Reading a nanobody interface on a DUF1905 protein

The target is a DUF1905 domain-containing protein from Alphaproteobacteria, and the chain shown may be one domain of it. The site combines strand residues, including F22, K47, S60, F62 and P73, with loops carrying Y14, W20, F43 and K75, and the helical A76 and R79.

Target sequence: MTGTYRFASTIWRYPGEAAWRFVTLPEPISREIQLFHPRRAGFGSVKVTAAIGGSEWRTSLFPDKKTGRYLLPIKADVRKKEHLEDGAELEVSLVVPCD

The binder is a nanobody that reaches this site mainly through its CDR3 loop.

Starting sequence: EVQLVESGGGLVQPGGSLRLSCAASGRTFSSYNMAWFRQAPGQEREFVAGISSDGSRTLYADSVRGRFTNSRDNSKNTLYLQMNSLRAEDTAVYYCAANDLDFTSGVSHQFFWEYWGQGTLVTVSS

This is the structural model for those sequences.
């Protein structure tokens, strides 16, 4: 079952020296993905196609065990193209492919 | 989807050398960062070495810096780990891994690696 999700979120910087940037998915969307999209890779990641502004790319959601919510990484080339800084609010579209 | 298969493990004496290979098949190898991790019995899987998708950046765990060299050949879809001056504490199952995140110091965290091989055993003993 293919899932399509849209939400607003804020870019945040992963703590420490990693320099990664993420948005956190809303809890209801994270819960729905956990229930209806059981395919996993690595340490529980979920493959998605993400879209922000004029950018669309394949990536993965990573589970945050402390919150039960998924993290979506926002790569440097997407942030540059879409002019996204830390703390930026943005609308995200996700497509989660069928099992 | 990418599949990863490690090879080259074996038994070696302290001070010896081994070269590990990781063959990748499936989606384009050149779009992935690659890394080696290792796991000794009873221990957590630990980062050994990482290399960016174009090969321009490398990172090493302090315990292997100067002894191990991580490299890749994108034309052959293969990742290599040259291990020199091997020590008993290098004994472990060695895994290759791939991801398509930004290549940063955070690549040392096993959680953010999407694809993993099945591992190859390296034993360093006399």
């Amino acid at each position: 079952m293919t899932g399509t999700y849209r939400f607003a979120s804020t870019i945040w910087r992963y703590p420490g020296e990693a320099a990664w940037r993420f948005v956190t998915l809303p809890e209801p969307i994270s819960r729905e993905i956990q229930l209806f999209h059981p395919r996993r890779a690595g340490f529980g990641s979920v493959k998605v196609t993400a879209a922000i502004g004029g950018s669309e790319w394949r990536t993965s959601l990573f589970p945050d065990k402390k919150t039960g919510r998924y993290l979506l990484p926002i790569k440097a080339d997407v942030r540059k193209k879409e002019h996204l800084e830390d703390g930026a609010e943005l609308e995200v579209s996700l497509v989660v492919p069928c099992d | 989807e990418v599949q990863l298969v490690e090879s080259g493990g074996g038994l070696v004496q302290p001070g010896g050398s081994l070269r590990l290979s990781c063959a990748a098949s499936g989606r384009t190898f050149s779009s992935y960062n690659m890394a080696w991790f290792r796991q000794a019995p009873g221990q957590e899987r630990e980062f050994v070495a990482g290399i960016s998708s174009d090969g321009s950046r490398t990172l090493y765990a302090d315990s292997v810096r100067g002894r191990f060299t991580n490299s890749r050949d994108n034309s052959k879809n293969t990742l290599y780990l040259q291990m020199n001056s091997l020590r008993a504490e290098d004994t472990a199952v060695y895994y290759c891994a791939a991801n398509d995140l930004d290549f940063t110091s955070g690549v040392s965290h096993q959680f953010f690696w999407e694809y993993w091989g099945q591992g190859t055993l390296v034993t360093v003993s006399s």

Positions run sequentially along each chain, without an antibody numbering scheme, and every substitution is in the binder. All structures and outcomes here are predictions, untested by experiment.

Problem. What happens when CDR3 changes from D to W at position 102?

Solution. Predicted affinity decreases sharply. D102 lies against target K75 and A76, hydrogen bonds to W20 and the A76 backbone, and forms a salt bridge with R79. The mutant cannot be placed reliably, so its contacts are unknown. A bulky, neutral ring probably suits this positively charged corner poorly. The starting sequence remains the best design so far.

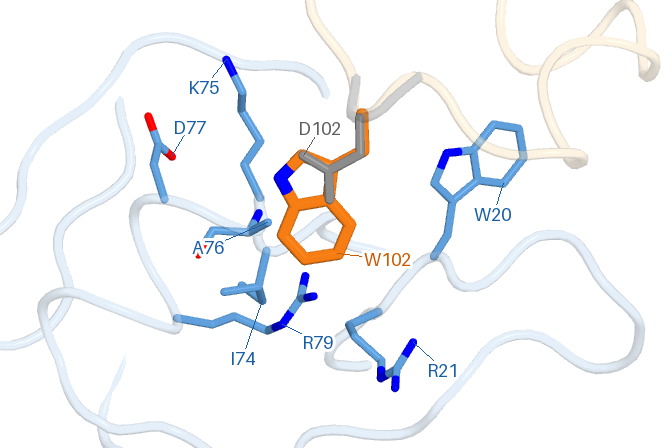
D to W at position 102, overlaid on the earlier pose near W20, K75, A76 and R79, with the old side chain gray, the new one orange and target residues blue. Each close-up shows one of several predicted models, with close polar atoms joined by dashes; the discussion ignores those that don't recur across predictions.

Problem. How does the neighboring substitution, L to I at position 101, fare?

Solution. It comes out behind in the prediction. L101 nestles against target W20, F62 and P73, whereas the isoleucine mutant has no dependable binding geometry. Both side chains are equally large and nonpolar, but isoleucine branches closer to the backbone, which suggests that shape matters here. Leucine stays.

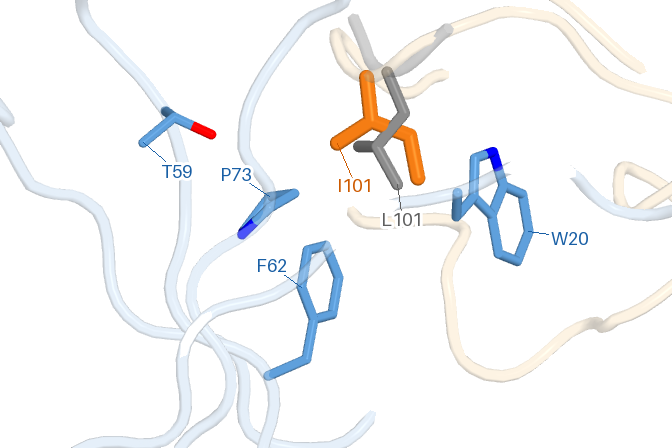
L to I at position 101, with target W20, F62 and P73.

Problem. What follows from E to L at position 114, late in CDR3?

Solution. The substitution is predicted to be harmless, with no clear gain. Glutamate forms a salt bridge with target K47, hydrogen bonds to S60 and touches F62. Leucine gives up those polar bonds but rests against S60 and F62, and the backbone hydrogen bond to G42 survives. Nonpolar contact may offset the lost charge pair. E114 is retained.

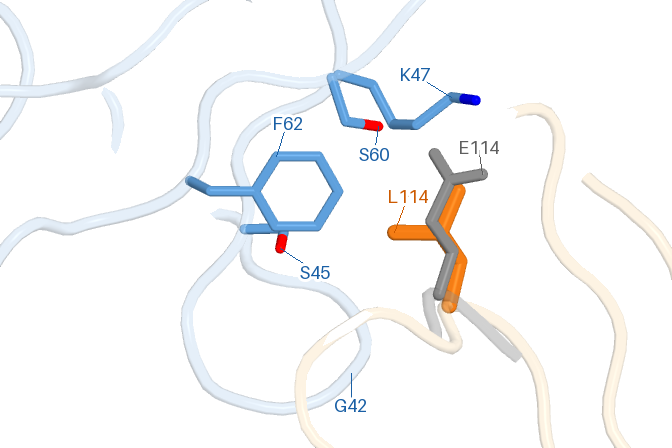
E to L at position 114, with target G42, K47, S60 and F62.

Problem. What does T to N at position 104 do?

Solution. The modelled interface improves. Threonine touches target A18 and hydrogen bonds to its backbone and to W20. Asparagine lies against both residues without those bonds, and binder S105 also loses its hydrogen bond to the E17 backbone. The amide may sit more comfortably beside this target loop, but the contacts do not explain the gain. This mutant becomes the best design so far.

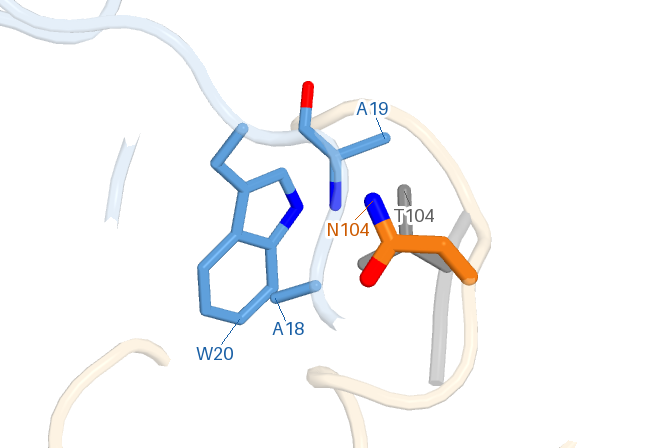
T to N at position 104, with target A18, A19 and W20.

Problem. With N104 in place, what is the effect of F to N at position 112?

Solution. It is expected to reduce affinity greatly. Binder F112 sits in an aromatic cluster formed by target Y14, W20, F22 and F62. A small polar amide would probably leave much of that surface uncovered, and the prediction finds no convincing arrangement for the complex. The substitution is dropped.

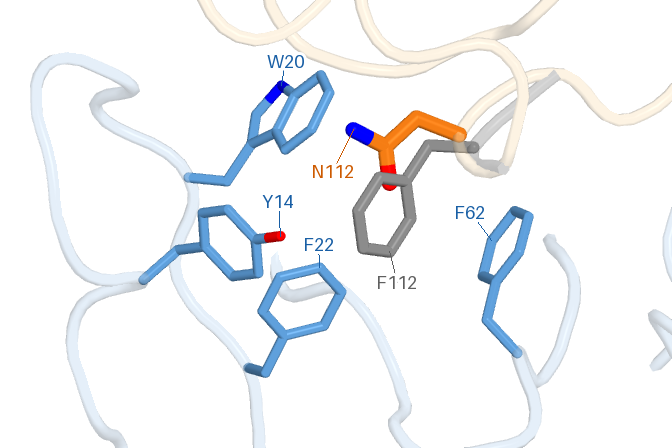
F to N at position 112, overlaid on the earlier pose among Y14, W20, F22 and F62.

Problem. And F to H at position 112?

Solution. This mutant comes out far behind in the prediction, with its placement uncertain. Histidine offers a flat ring, but one that is smaller and more polar than phenylalanine's. Ring shape alone seems insufficient for the target's aromatic cluster, so F112 stays.

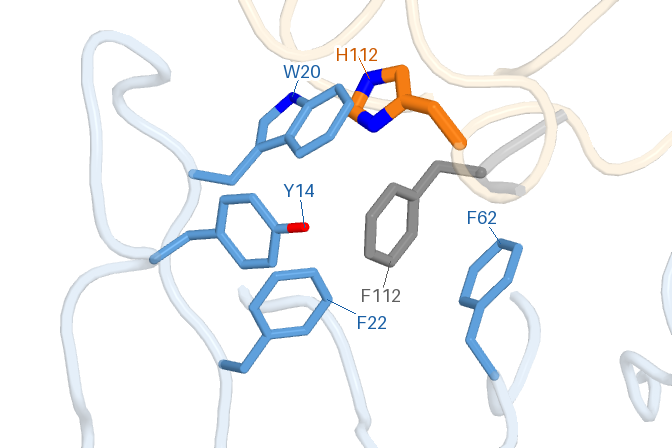
F to H at position 112, overlaid on the earlier pose among Y14, W20, F22 and F62.

Problem. One residue earlier, what comes of F to Q at position 111?

Solution. Predicted affinity is essentially unchanged. Phenylalanine leans on target F43, F62 and P63, while glutamine only grazes Y14, F43 and F62. The thinner contact does not explain why the mutant holds level, though this position appears to accept a polar side chain more readily than 112 does. F111 is kept.

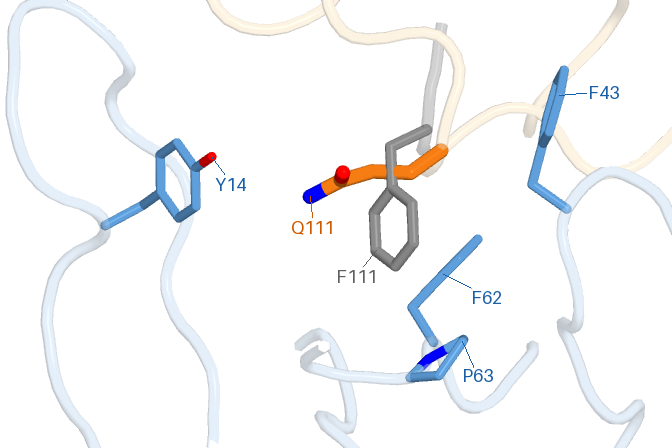
F to Q at position 111, with target Y14, F43, F62 and P63.

Problem. How does the design respond to Q to M at position 110?

Solution. The substitution is expected to enhance affinity. Both side chains lie against target F43, but methionine replaces a polar amide with a flexible, sulfur-containing chain, plausibly a better partner for an aromatic ring. The gain comes even though binder R27, in CDR1, loses contact with target R58, and E114 sits less closely against S60. The best design so far now carries N104 and M110.

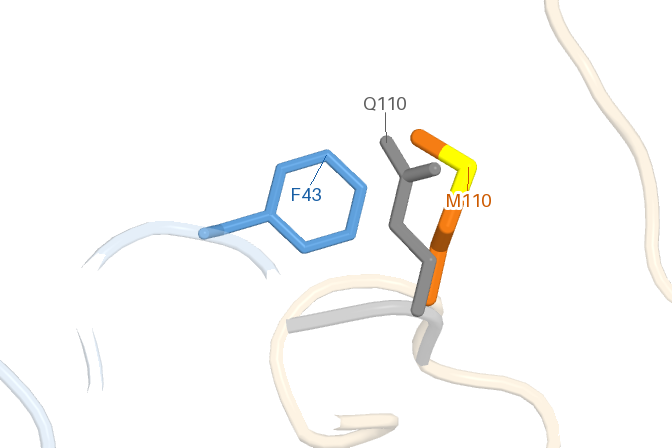
Q to M at position 110, beside target F43.

Problem. From there, what does M to S at position 110 bring?

Solution. The modelled interface deteriorates. Serine still reaches target F43, and the close contacts of binder R27 with R58 and of E114 with S60 return. A short hydroxyl side chain presumably covers the ring less well than methionine, so simply touching a residue says little about the quality of the fit. M110 stays.

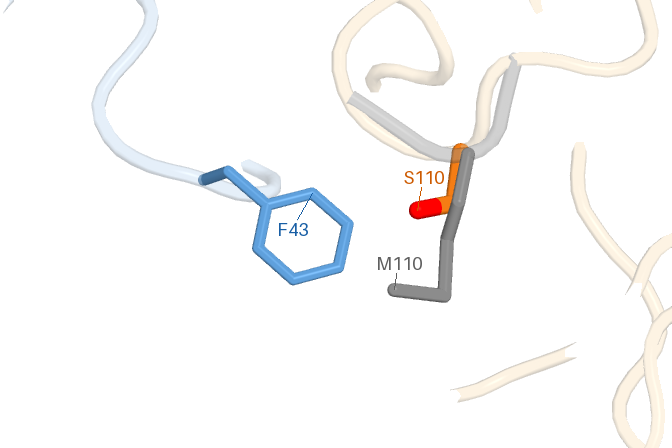
M to S at position 110, beside target F43.

Problem. What about F to A at position 111?

Solution. It is predicted to be harmful. Alanine merely brushes target F43 and F62 and loses P63. Binder R27 and E114 again settle against R58 and S60, without making up the difference. A methyl group probably has too little reach for this patch, and the mutant is set aside.

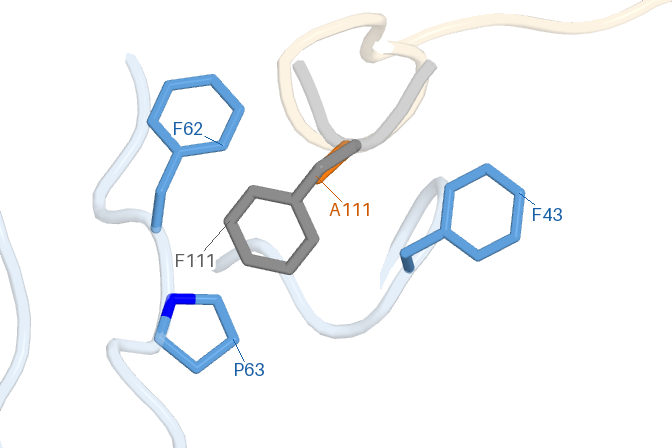
F to A at position 111, with target F43, F62 and P63.

Problem. Where does F to L at position 111 leave the design?

Solution. Predicted affinity decreases. Leucine holds on to target F62 and P63 but loses F43, while binder E114 draws closer to S60. Being nonpolar is apparently not enough. Glutamine held level with only light contacts, so the pattern is not fully explained, although that mutant had Q110 beside it instead of M110. Phenylalanine remains.

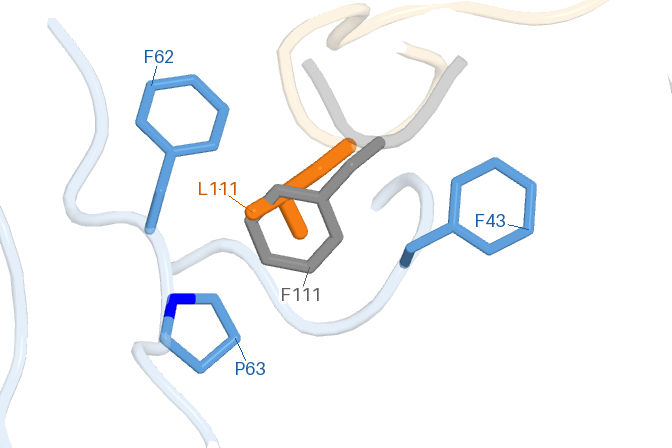
F to L at position 111, with target F43, F62 and P63.

Problem. What results from E to R at position 114?

Solution. The modelled interface deteriorates severely, and no trustworthy pose emerges. A long, positive side chain replaces the one that paired with target K47. Since neutral leucine was tolerated, the likely trouble is repulsion or crowding near that lysine, more than the missing salt bridge. E114 stays.

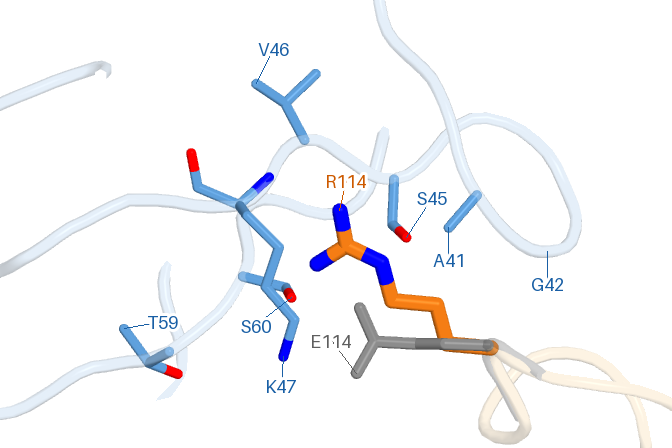
E to R at position 114, overlaid on the earlier pose near G42, S45, K47 and S60.

Problem. How does M to G at position 110 turn out?

Solution. It is predicted to be very harmful. With no side chain, glycine makes only faint contact with target F43. Binder E114 also loses its salt bridge to K47, while moving against S60. The uncovered ring and a more flexible CDR3 may both contribute, and methionine is retained.

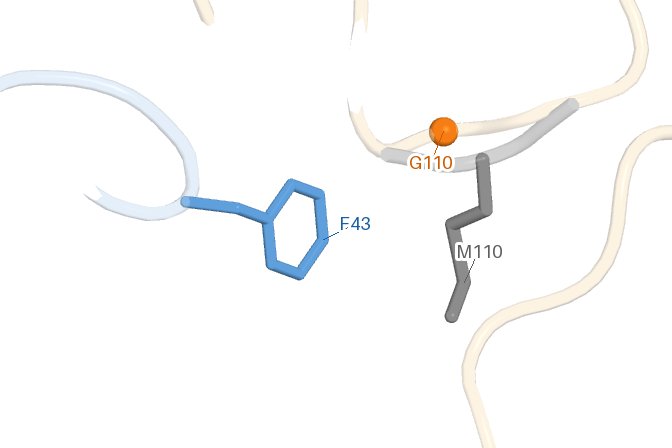
M to G at position 110, beside target F43.

Problem. What is the consequence of F to L at position 112?

Solution. Predicted affinity decreases steeply. Leucine still meets target W20, F22 and F62, but it no longer reaches Y14. A branched aliphatic chain probably cannot fill this cluster as a broad, flat ring does, despite being nonpolar. The substitution is not carried forward.

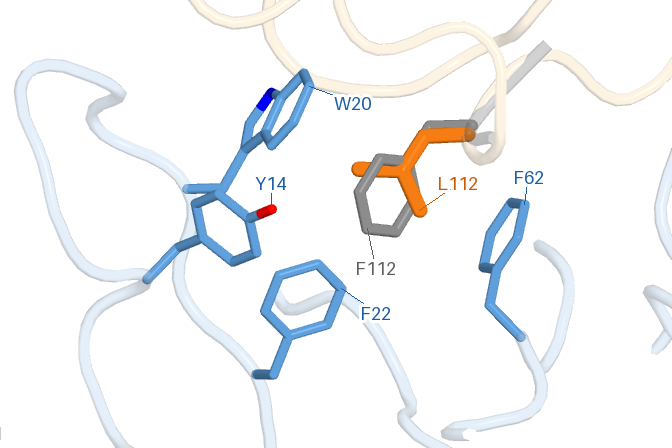
F to L at position 112, among target Y14, W20, F22 and F62.

Problem. What happens with F to D at position 112?

Solution. The mutant falls far behind in the prediction, which cannot settle on how it binds. Aspartate removes the ring and would put a negative charge among the target's aromatic side chains, where shedding its water is likely to be costly. F112 stays.

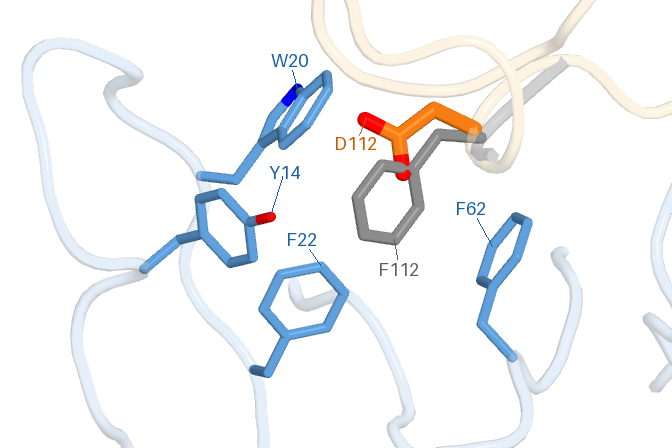
F to D at position 112, overlaid on the earlier pose among Y14, W20, F22 and F62.

Problem. And what of F to W at position 112?

Solution. It is predicted to be helpful. Tryptophan keeps the contacts with target Y14, W20, F22 and F62, and binder E114 gains one with S45. The larger ring probably fills the cluster more completely, which fits the losses seen with every smaller residue tried here. W112 joins N104 and M110 in the best design so far.

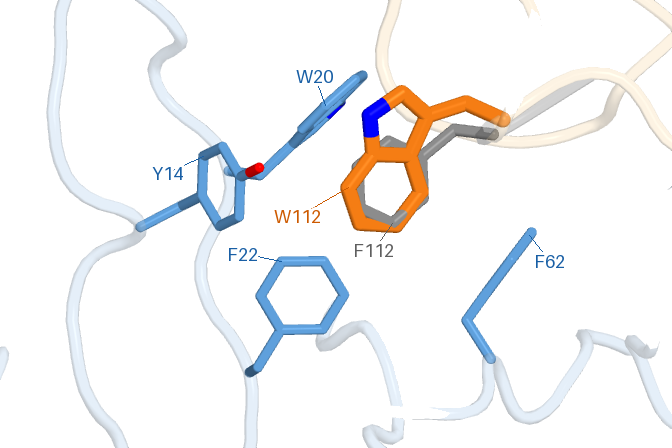
F to W at position 112, among target Y14, W20, F22 and F62.

Problem. On this background, what does L to A at position 101 do?

Solution. It is expected to reduce affinity markedly, and the binder's position becomes uncertain. Alanine would likely leave a gap where leucine meets target W20, F62 and P73. Taken with the isoleucine result, this suggests that both volume and shape count. L101 is kept.

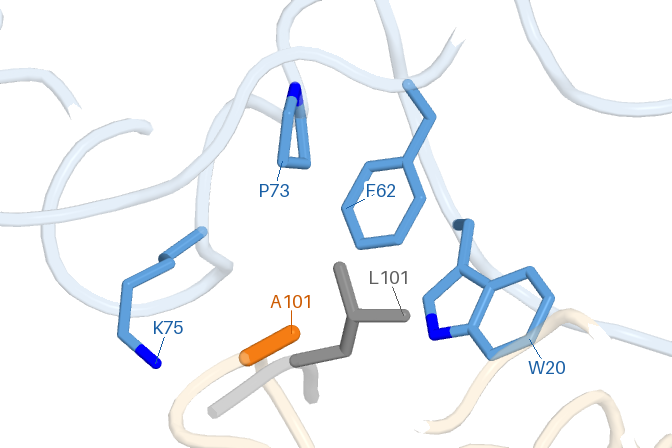
L to A at position 101, overlaid on the earlier pose near W20, F62 and P73.

Problem. How does D to Q at position 102 compare?

Solution. It comes out far behind in the prediction. Glutamine preserves the hydrogen bonds to target W20 and the A76 backbone, but loses the R79 salt bridge and the close fit against K75 and A76. Binder E114 also slips away from S45. As with tryptophan, the side chain is larger and uncharged, so a compact acid seems to suit this corner. D102 stays.

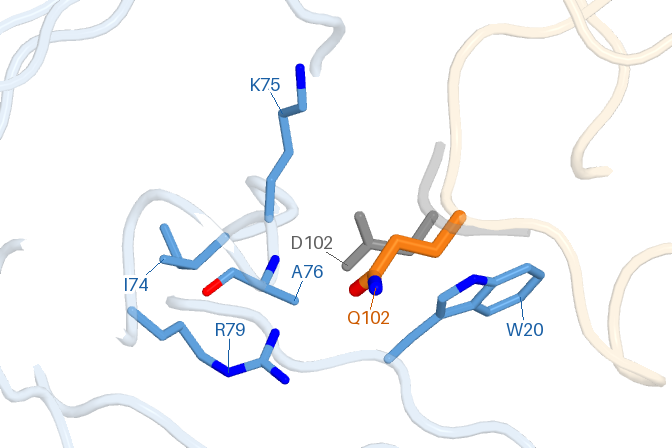
D to Q at position 102, with target W20, K75, A76 and R79.

The best design overall carries T to N at position 104, Q to M at position 110 and F to W at position 112. It comes out far ahead of the start in the prediction, and its interface is modelled with confidence.

Final sequence: EVQLVESGGGLVQPGGSLRLSCAASGRTFSSYNMAWFRQAPGQEREFVAGISSDGSRTLYADSVRGRFTNSRDNSKNTLYLQMNSLRAEDTAVYYCAANDLDFNSGVSHMFWWEYWGQGTLVTVSS

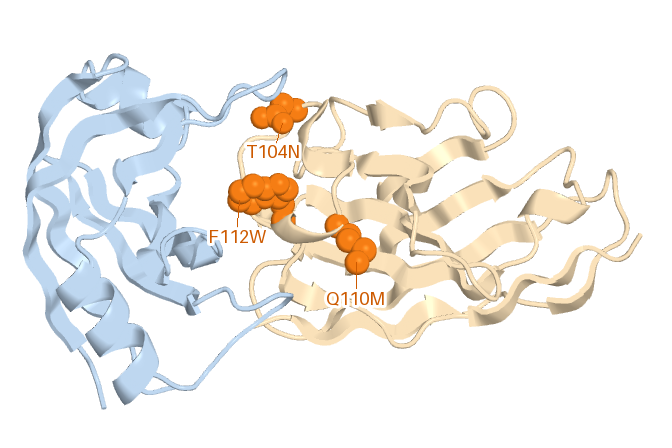
The final complex, with the target pale blue, the binder pale orange and the side chains that differ from the start as orange spheres.

What does this target want from a binder? The predictions favor a CDR3 that covers its aromatic surface: tryptophan at 112 among Y14, W20, F22 and F62, leucine at 101 against W20, F62 and P73, and methionine at 110 on F43. Phenylalanine is the best supported choice at 111, although glutamine matched it in an earlier background. Around this core, they favor aspartate at 102 facing R79, asparagine over threonine at 104, and glutamate at 114 near K47, where leucine also holds level.

The predictions argue against smaller side chains at 101, 110 and 112, isoleucine at 101, alanine or leucine at 111, larger neutral residues at 102, and arginine at 114.